Side-chain replacements in a minibinder against a LytTR family regulator

The target was a LytTR family transcriptional regulator from Bacteroides, possibly a single domain of it, with this sequence: MENGISFETPQDSFIEVTGELYQMNSILNREATLIINISHIVAVRKDKDKACFYLINGLRIRTQRQYYEVEQTLIGKCNFIGTV

The starting design was a 64-residue minibinder: QLNEDNPIFFFVPQKDGSIYAIRGYYPKPVDYTAVFDDETDILTVTFENGDVVEFDVDELAAQN

Backbone model:
């Protein structure tokens, strides 16, 4: 089944993440799976060795994914312009 | 030496639909907000502890 290939438009850069979903420091779901448009991500930071996503609408997702694995995935989907 | 224990990867959407990504480091795992001003090209990150850092995104992109 090869007809499941996603569209590759400028607005359709997506990543699937699973983790604890938070709003305003309150947990909404202990295990949520979201498909996130990368343009809706404000930042990803390292929490110990795991990735934590900060979204534009105030939601946060604390994942069990390795931070650097997520970073490598995102570098491939964005224009990485440097380290500060 | 860089503090590799606390990386933050910031994302700055551009008017043409592309997304610029900037890696930064902050020594404490505190919450923050980030605001991009597309008139000045400055990304301002404000941390809960009151610290503020600013990045010139256009200057950074020139290295790419």
């Amino acid at each position: 089944m090869e007809n499941g290939i996603s569209f590759e438009t400028p607005q359709d850069s997506f990543i699937e993440v699973t983790g604890e979903l938070y709003q305003m420091n309150s947990i909404l779901n202990r295990e949520a799976t979201l498909i996130i448009n990368i343009s809706h991500i404000v930042a990803v930071r390292k929490d110990k060795d795991k990735a934590c996503f900060y979204l534009i609408n105030g939601l946060r997702i604390r994942t069990q994914r390795q931070y650097y694995e997520v970073e490598q995935t995102l570098i491939g989907k964005c224009n990485f312009i440097g380290t500060v | 030496q860089l503090n590799e224990d606390n990386p933050i990867f910031f994302f700055v959407p551009q008017k043409d639909g592309s997304i610029y990504a900037i890696r930064g480091y902050y020594p404490k795992p505190v919450d923050y907000t980030a605001v991009f001003d597309d008139e000045t090209d400055i990304l301002t990150v404000t941390f809960e502890n009151g610290d503020v850092v600013e990045f010139d995104v256009d200057e950074l992109a020139a290295q790419n």

The site on the target comprised a strand running from V42 to K46, the nearby I38, S39 and I41, a helical face bearing Y67, Y68, E71, L74 and I75, and the C-terminal tail from C78 to V84. Target N25, Y54 and R60 completed it. All structures were computed rather than measured, so every effect on binding is a prediction. Each trial altered the reference, meaning the best design up to that point, and was judged against it. Replacements were always in the binder, and target residues are identified as such.

Trial 1 made the replacement F11L in the binder's first strand and was predicted to be beneficial. The starting design could not be placed reliably on the target, whereas the variant settled with L11 against target I41 and L74 and its backbone hydrogen-bonded to that of target V42. Leucine probably fitted this hydrophobic patch more easily than a rigid phenyl ring. The variant became the reference.

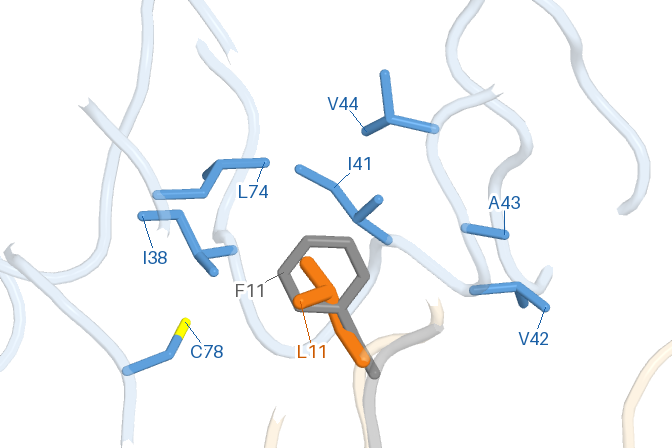
F11L is shown with target I38, I41, V42 and L74, with the old side chain in gray, the new one in orange and target residues in blue. In every panel, a dashed line is a polar contact in that particular model; the text counts only contacts that most of the models share.

In trial 2, F9R in the same strand gave a far poorer predicted binder. F9 had lain against target E71, L74, I75 and F80 while pairing through its backbone with target V44. With arginine, the model no longer found a dependable binding position. Burying a charge among mostly nonpolar groups presumably cost more than the nearby glutamate could repay, and the replacement was discarded.

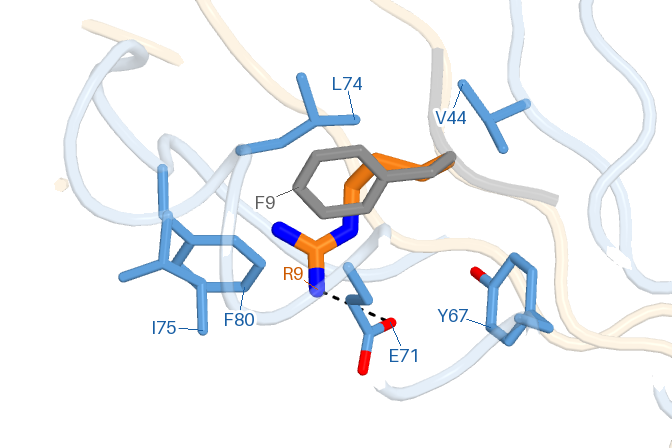
F9R is shown among target V44, E71, L74, I75 and F80.

Trial 3 tested F9L, which was predicted to strengthen binding. Leucine kept the backbone bond to target V44 and the contacts with target E71, L74 and I75, although it did not reach target F80 in this model. Nearby, binder P7 and the backbone of E4 engaged target Y68. A smaller hydrophobic side chain may have let the strand sit more comfortably beside the helix. F9L joined F11L in the reference.

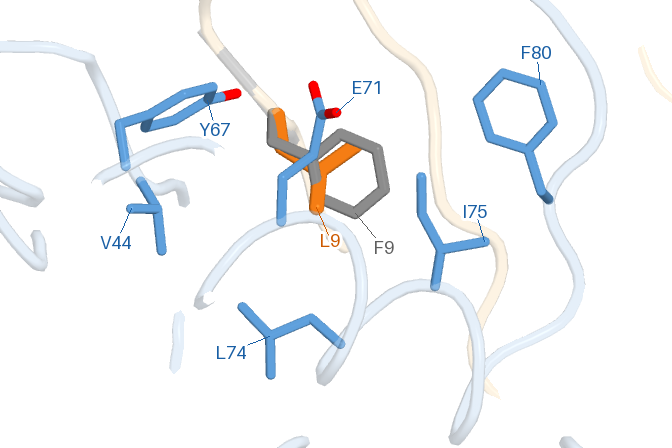
F9L is shown with target V44, E71, L74, I75 and F80.

Trial 4, Y25N in the second strand, was predicted to be neutral. Tyrosine had rested on target T83, while asparagine only grazed target V84. The binder lost backbone hydrogen bonds from E4 and D5 to target Y68 and K46, but gained one from V30 to target R45, along with a contact between I8 and target A43. These changes may have balanced, and Y25 stayed.

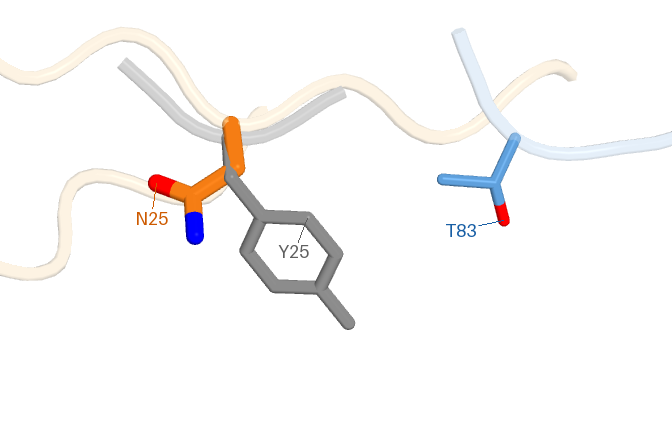
Y25N is shown beside target T83.

Trial 5 introduced I19M, also in the second strand, and left predicted binding about the same. Methionine met target I38, S39 and C78 as isoleucine had, and the backbone still paired with target N79. The hydrogen bonds from binder E4 and D5 disappeared, as did the contact of P13 with target S39, which suggested that these contributed little. The reference was unchanged.

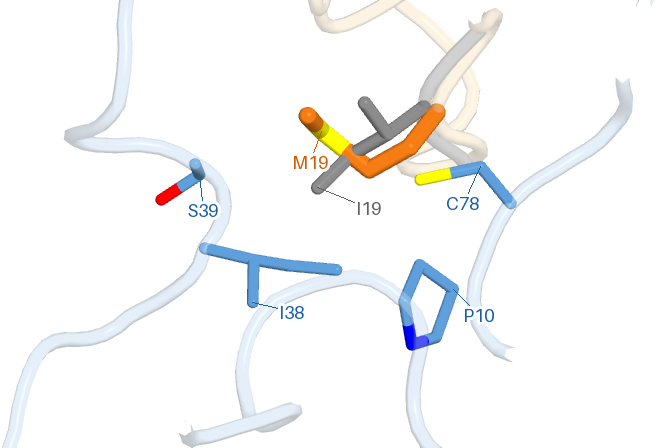
I19M is shown with target I38, S39 and C78.

In trial 6, the second-strand replacement A21R was predicted to be deleterious. Both residues contacted target F80 and made backbone hydrogen bonds with target N79 and I81. The differences lay elsewhere: binder L9 exchanged target L74 for Y67, and binder E4 and P7 let go of target Y68. A long, charged side chain in place of a methyl group may have crowded the neighboring interface. Alanine was retained.

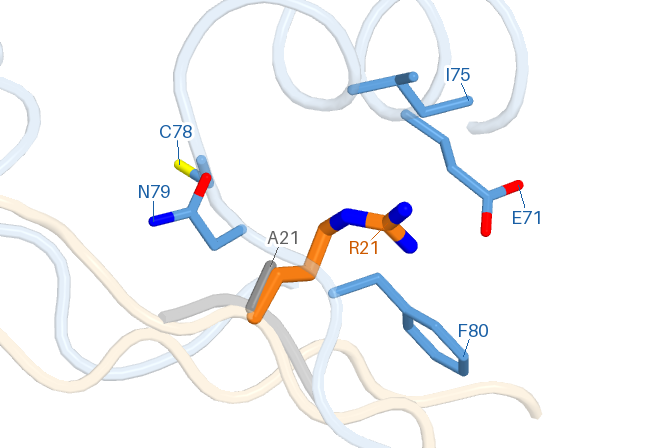
A21R is shown among target E71, I75, C78, N79 and F80.

Trial 7 placed L60F in the binder's helix, with little effect on predicted binding. Leucine had touched only target V84, whereas phenylalanine spread along the target tail from I81 to V84, and the bond from binder E4 to target Y68 was lost. Broader coverage of the tail thus brought no evident advantage, and L60 remained.

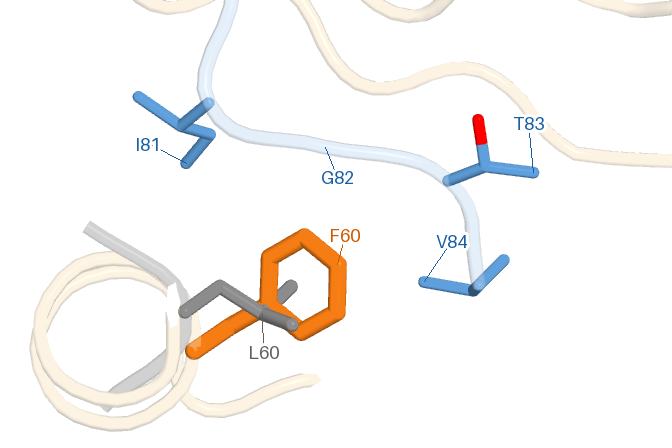
L60F is shown alongside target I81, G82, T83 and V84.

Trial 8 made A34Q in the third strand and yielded a comparable predicted binder. Glutamine lay against target V42, which alanine had scarcely reached, and binder N64 gained a hydrogen bond to the backbone of target F80. Meanwhile, binder F10, L11 and P13 lost their respective contacts with target A43, L74 and S39. Gains and losses may have cancelled, and the replacement was not kept.

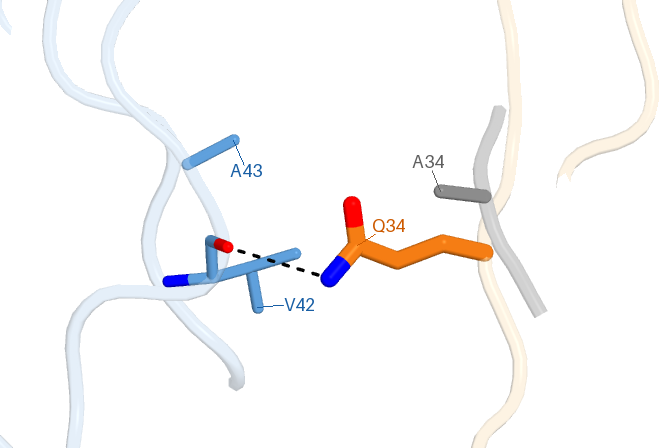
A34Q is shown next to target V42 and A43.

Trial 9, L9N in the first strand, was predicted to weaken binding. Asparagine preserved the backbone pairing with target V44 and formed hydrogen bonds to target Y67 and E71, but gave up leucine's packing against target E71, L74 and I75. Binder P7 and R23 also lost packing with target Y68 and T83, respectively. The new polar bonds apparently could not substitute for covering a hydrophobic surface, and L9 stayed.

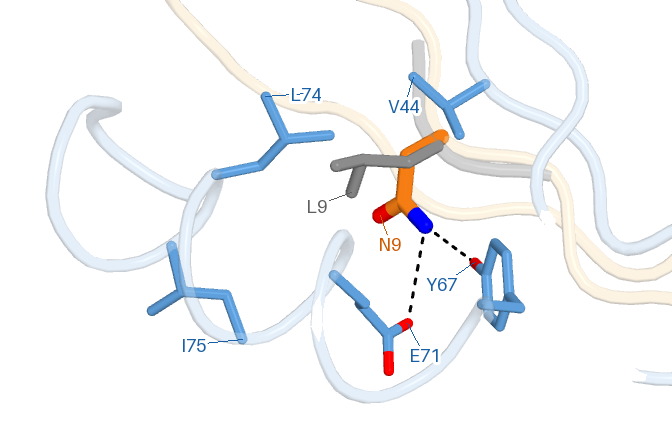
L9N is shown with target V44, Y67, E71, L74 and I75.

In trial 10, Y20A in the second strand was predicted to be neutral. Removing the ring ended the contact with target N79, but alanine still reached target I81. The aromatic group therefore seemed to add little at this position. The reference kept Y20.

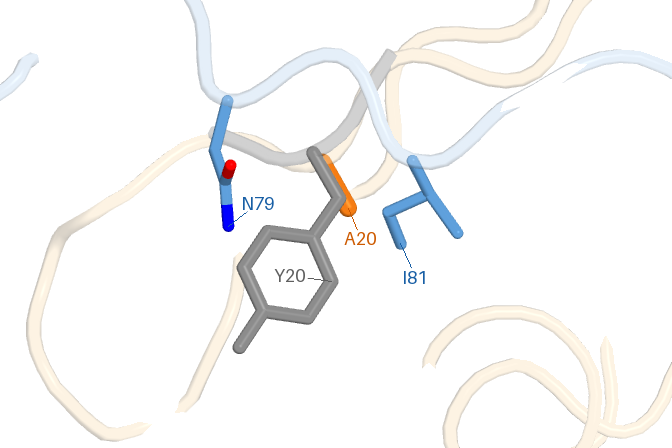
Y20A is shown beside target N79 and I81.

Trial 11 tested I8L in the first strand, and predicted binding was essentially unchanged. Either isomer lay against target R45, so this contact appeared indifferent to where the side chain branched. The replacement was not carried forward.

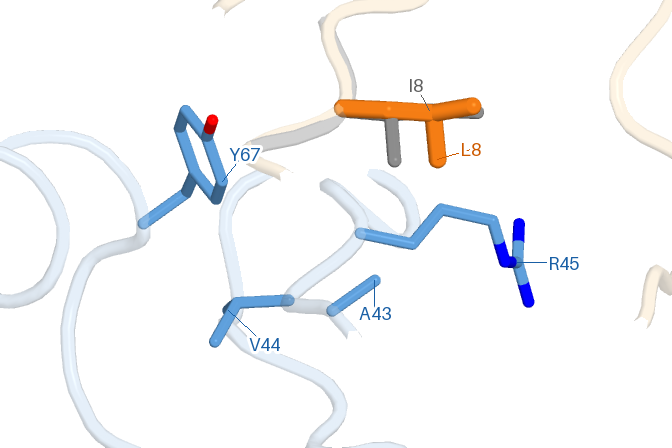
I8L is shown with target A43, V44, R45 and Y67.

Trial 12 combined D5E, in the N-terminal loop, with I19N, and the pair was predicted to be neutral. Position 5 bonded to target K46 through the backbone, which glutamate did as well as aspartate. N19 retained the contacts with target I38, S39 and C78 and the pairing with target N79, while binder E4 lost its bond to target Y68. Together with I19M, this suggested a tolerant position 19, although asparagine was not tested alone. Neither replacement was kept.

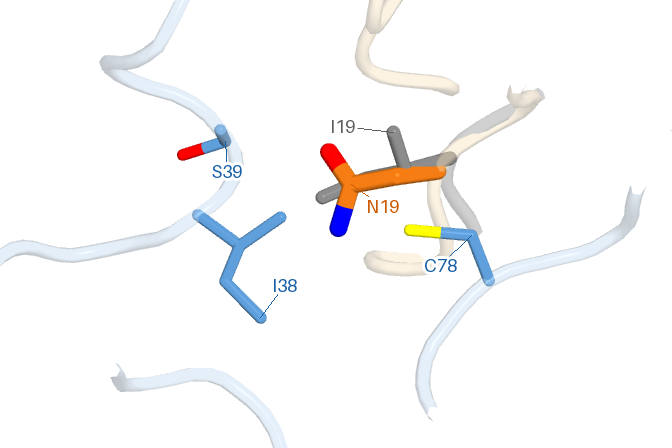
I19N is shown with target I38, S39 and C78.

Trial 13, G24L in the second strand, produced a better predicted binder. Glycine had hardly met target V84, whereas leucine packed against it, and binder I22 relinquished its own contact there. Binder Y25 gained a backbone pairing with target V84, and the backbone of V30 bonded to target R45. Leucine plausibly both covered the terminal valine and steadied the strand, since glycine is flexible and a poor strand former. G24L entered the reference.

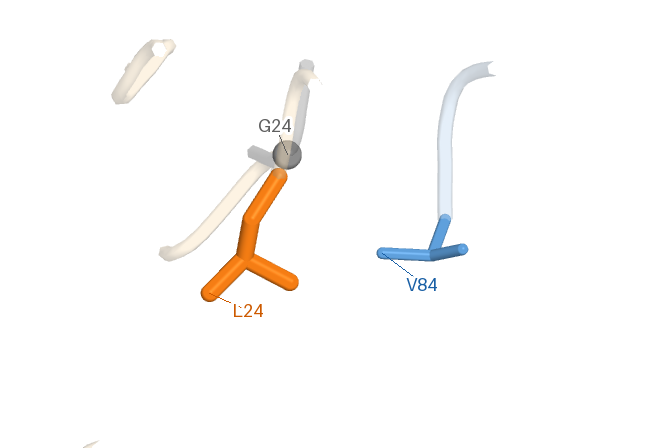
G24L is shown beside target V84.

In trial 14, the first-strand replacements P7W and L9A were together predicted to be deleterious. Tryptophan kept proline's contacts with target K46 and Y67, hydrogen-bonded to target Y68 and reached target T83. Alanine retained only the backbone bond to target V44, losing the packing against target E71, L74 and I75. Among other shifts, binder L11 parted from target L74. Lost hydrophobic contact at position 9 would agree with L9N, but the two replacements could not be judged separately. Both were dropped.

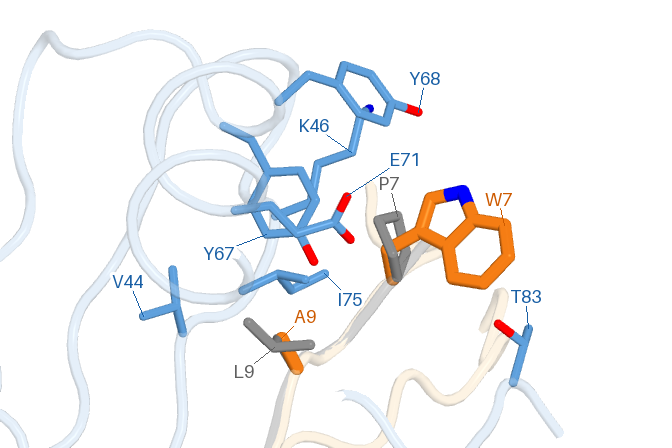
P7W and L9A are shown with target V44, K46, Y67, Y68, E71, I75 and T83.

Trial 15 made D31Q in the loop before the third strand, with no appreciable change in predicted binding. Glutamine kept a hydrogen bond to target Y54 but lost aspartate's packing on that ring and its salt bridge with target R60. The pairing of binder Y25 with target V84 also lapsed. The salt bridge was apparently worth little, as is common when water competes for the charges. D31 remained.

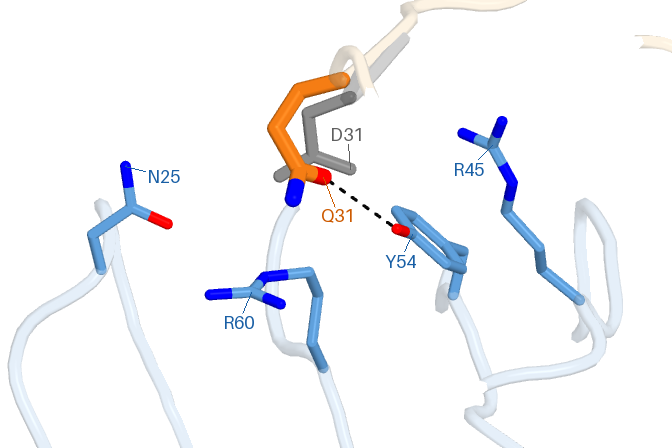
D31Q is shown among target N25, R45, Y54 and R60.

Trial 16 introduced R23Y in the second strand and was predicted to weaken binding greatly. Arginine had formed a salt bridge with target E71, lain across target F80 and T83, and hydrogen-bonded to the latter. Tyrosine kept the backbone bonds to target G82 and V84, still touched target T83, and packed against and hydrogen-bonded to target E71. Gone were the salt bridge, the contact with target F80 and the hydrogen bond to target T83, as well as binder D5's bond to target K46. Any of these losses, or the shape of the ring, might have been responsible. R23 was retained.

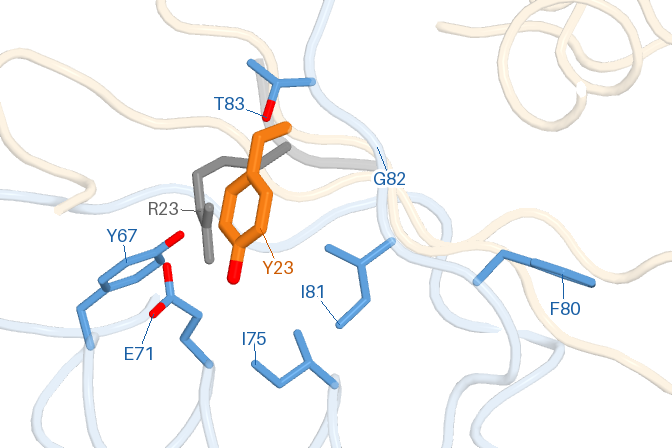
R23Y is shown with target E71, F80, G82 and T83.

Trial 17, Y32F in the third strand, gave a far better predicted binder. Both rings lay against target A43, R45 and Y54. Elsewhere, binder N64 gained a contact with target I81 and binder D31 lost its packing against target Y54. These small differences did not explain so large an effect, though the tyrosine hydroxyl may have been costly to bury without a partner. Y32F was carried into the reference.

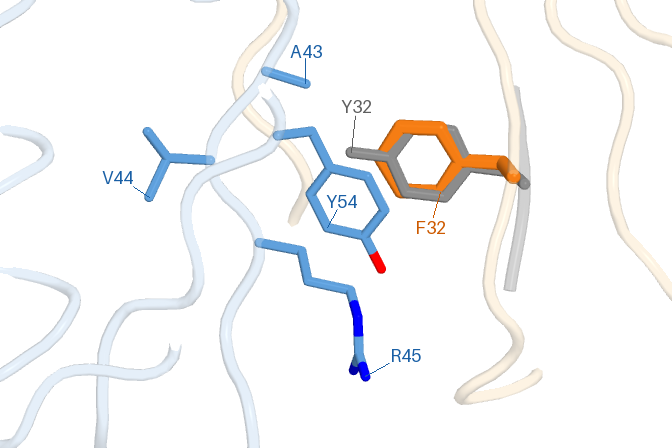
Y32F is shown with target A43, V44, R45 and Y54.

In trial 18, R23L was predicted to be neutral. Leucine preserved the packing against target F80 and T83 and the backbone bonds to target G82 and V84. It lacked the salt bridge to target E71 and the hydrogen bond to target T83, and binder Y25 lost its pairing with target V84. Since arginine's polar contacts appeared dispensable, the penalty for R23Y more likely came from an ill-fitting ring or the lost contact with target F80. The reference kept arginine.

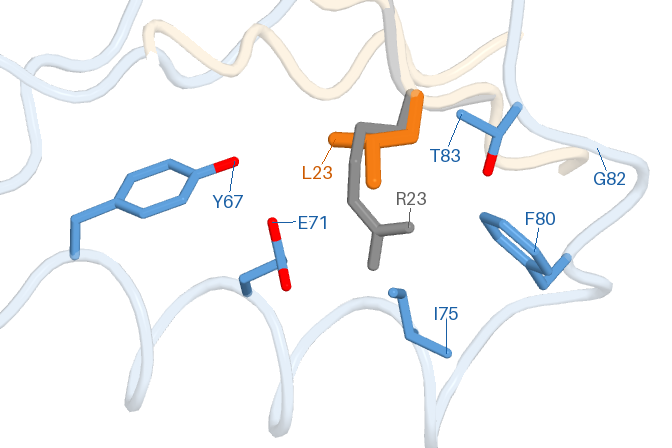
R23L is shown with target E71, F80, G82 and T83.

Trial 19 paired L11V in the first strand with F55I in the fifth, a combination predicted to be beneficial. Valine kept the contact with target I41 and the backbone bond to target V42, but touched target I38 instead of L74. I55 met target V84 as phenylalanine had, and binder L60 gained a contact with target G82. Both new residues are β-branched and favor strands, which may have helped, but neither could be credited alone. Both were kept.

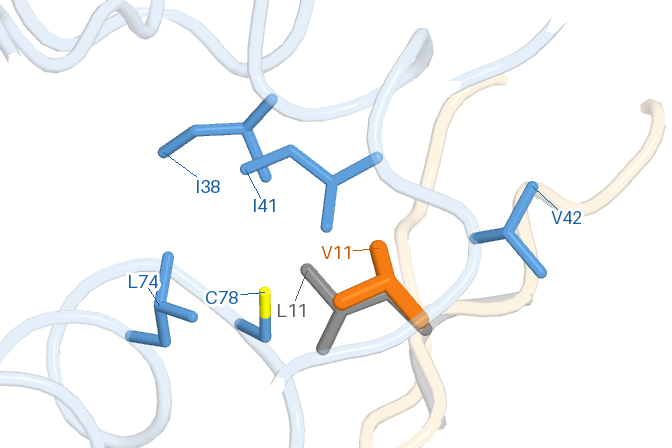
L11V is shown among target I38, I41, V42, L74 and C78.

The best design of the series carried F9L, F11V, G24L, Y32F and F55I relative to the start. It was a far better predicted binder than the starting design, and its interface was modeled with confidence. Its sequence was: QLNEDNPILFVVPQKDGSIYAIRLYYPKPVDFTAVFDDETDILTVTFENGDVVEIDVDELAAQN

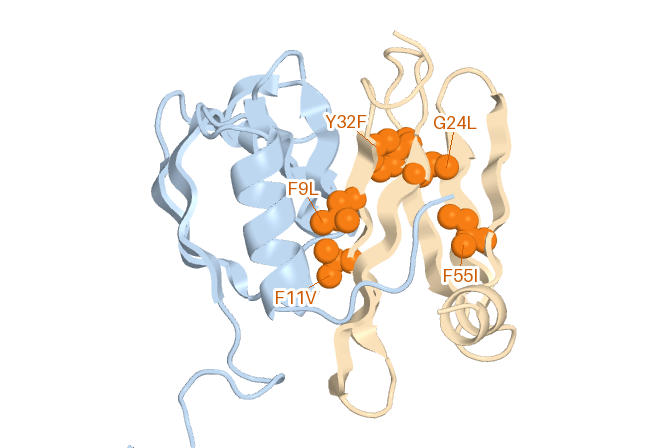
The whole final complex is shown with the target in pale blue, the binder in pale orange and the side chains that differ from the start as orange spheres.

Overall, the predictions favored a binder that paired two strands with the target's backbone. Binder positions 7, 9 and 11 bonded to target K46, V44 and V42, while positions 19, 21, 23 and 25 followed the target tail from N79 to V84. On this framework, they favored leucine at position 9 against target L74 and I75, a compact aliphatic residue at 11 against target I41, alanine at 21 beside target F80, leucine at 24 over target V84, and phenylalanine at 32 against target A43, R45 and Y54. Position 23 accepted arginine or leucine, both of which reached target F80, and isoleucine at 55 was favored in combination with valine at 11.

The choices to avoid, according to the predictions, were a charged or polar residue at position 9 (and possibly alanine), phenylalanine at 11, arginine at 21, glycine at 24, and tyrosine at 23 or 32. Positions 5, 8, 19, 20, 25, 31, 34 and 60 tolerated the replacements tried. Predicted binding to this target appeared to depend more on nonpolar side chains of suitable size and shape than on added bulk, side-chain hydrogen bonds or salt bridges.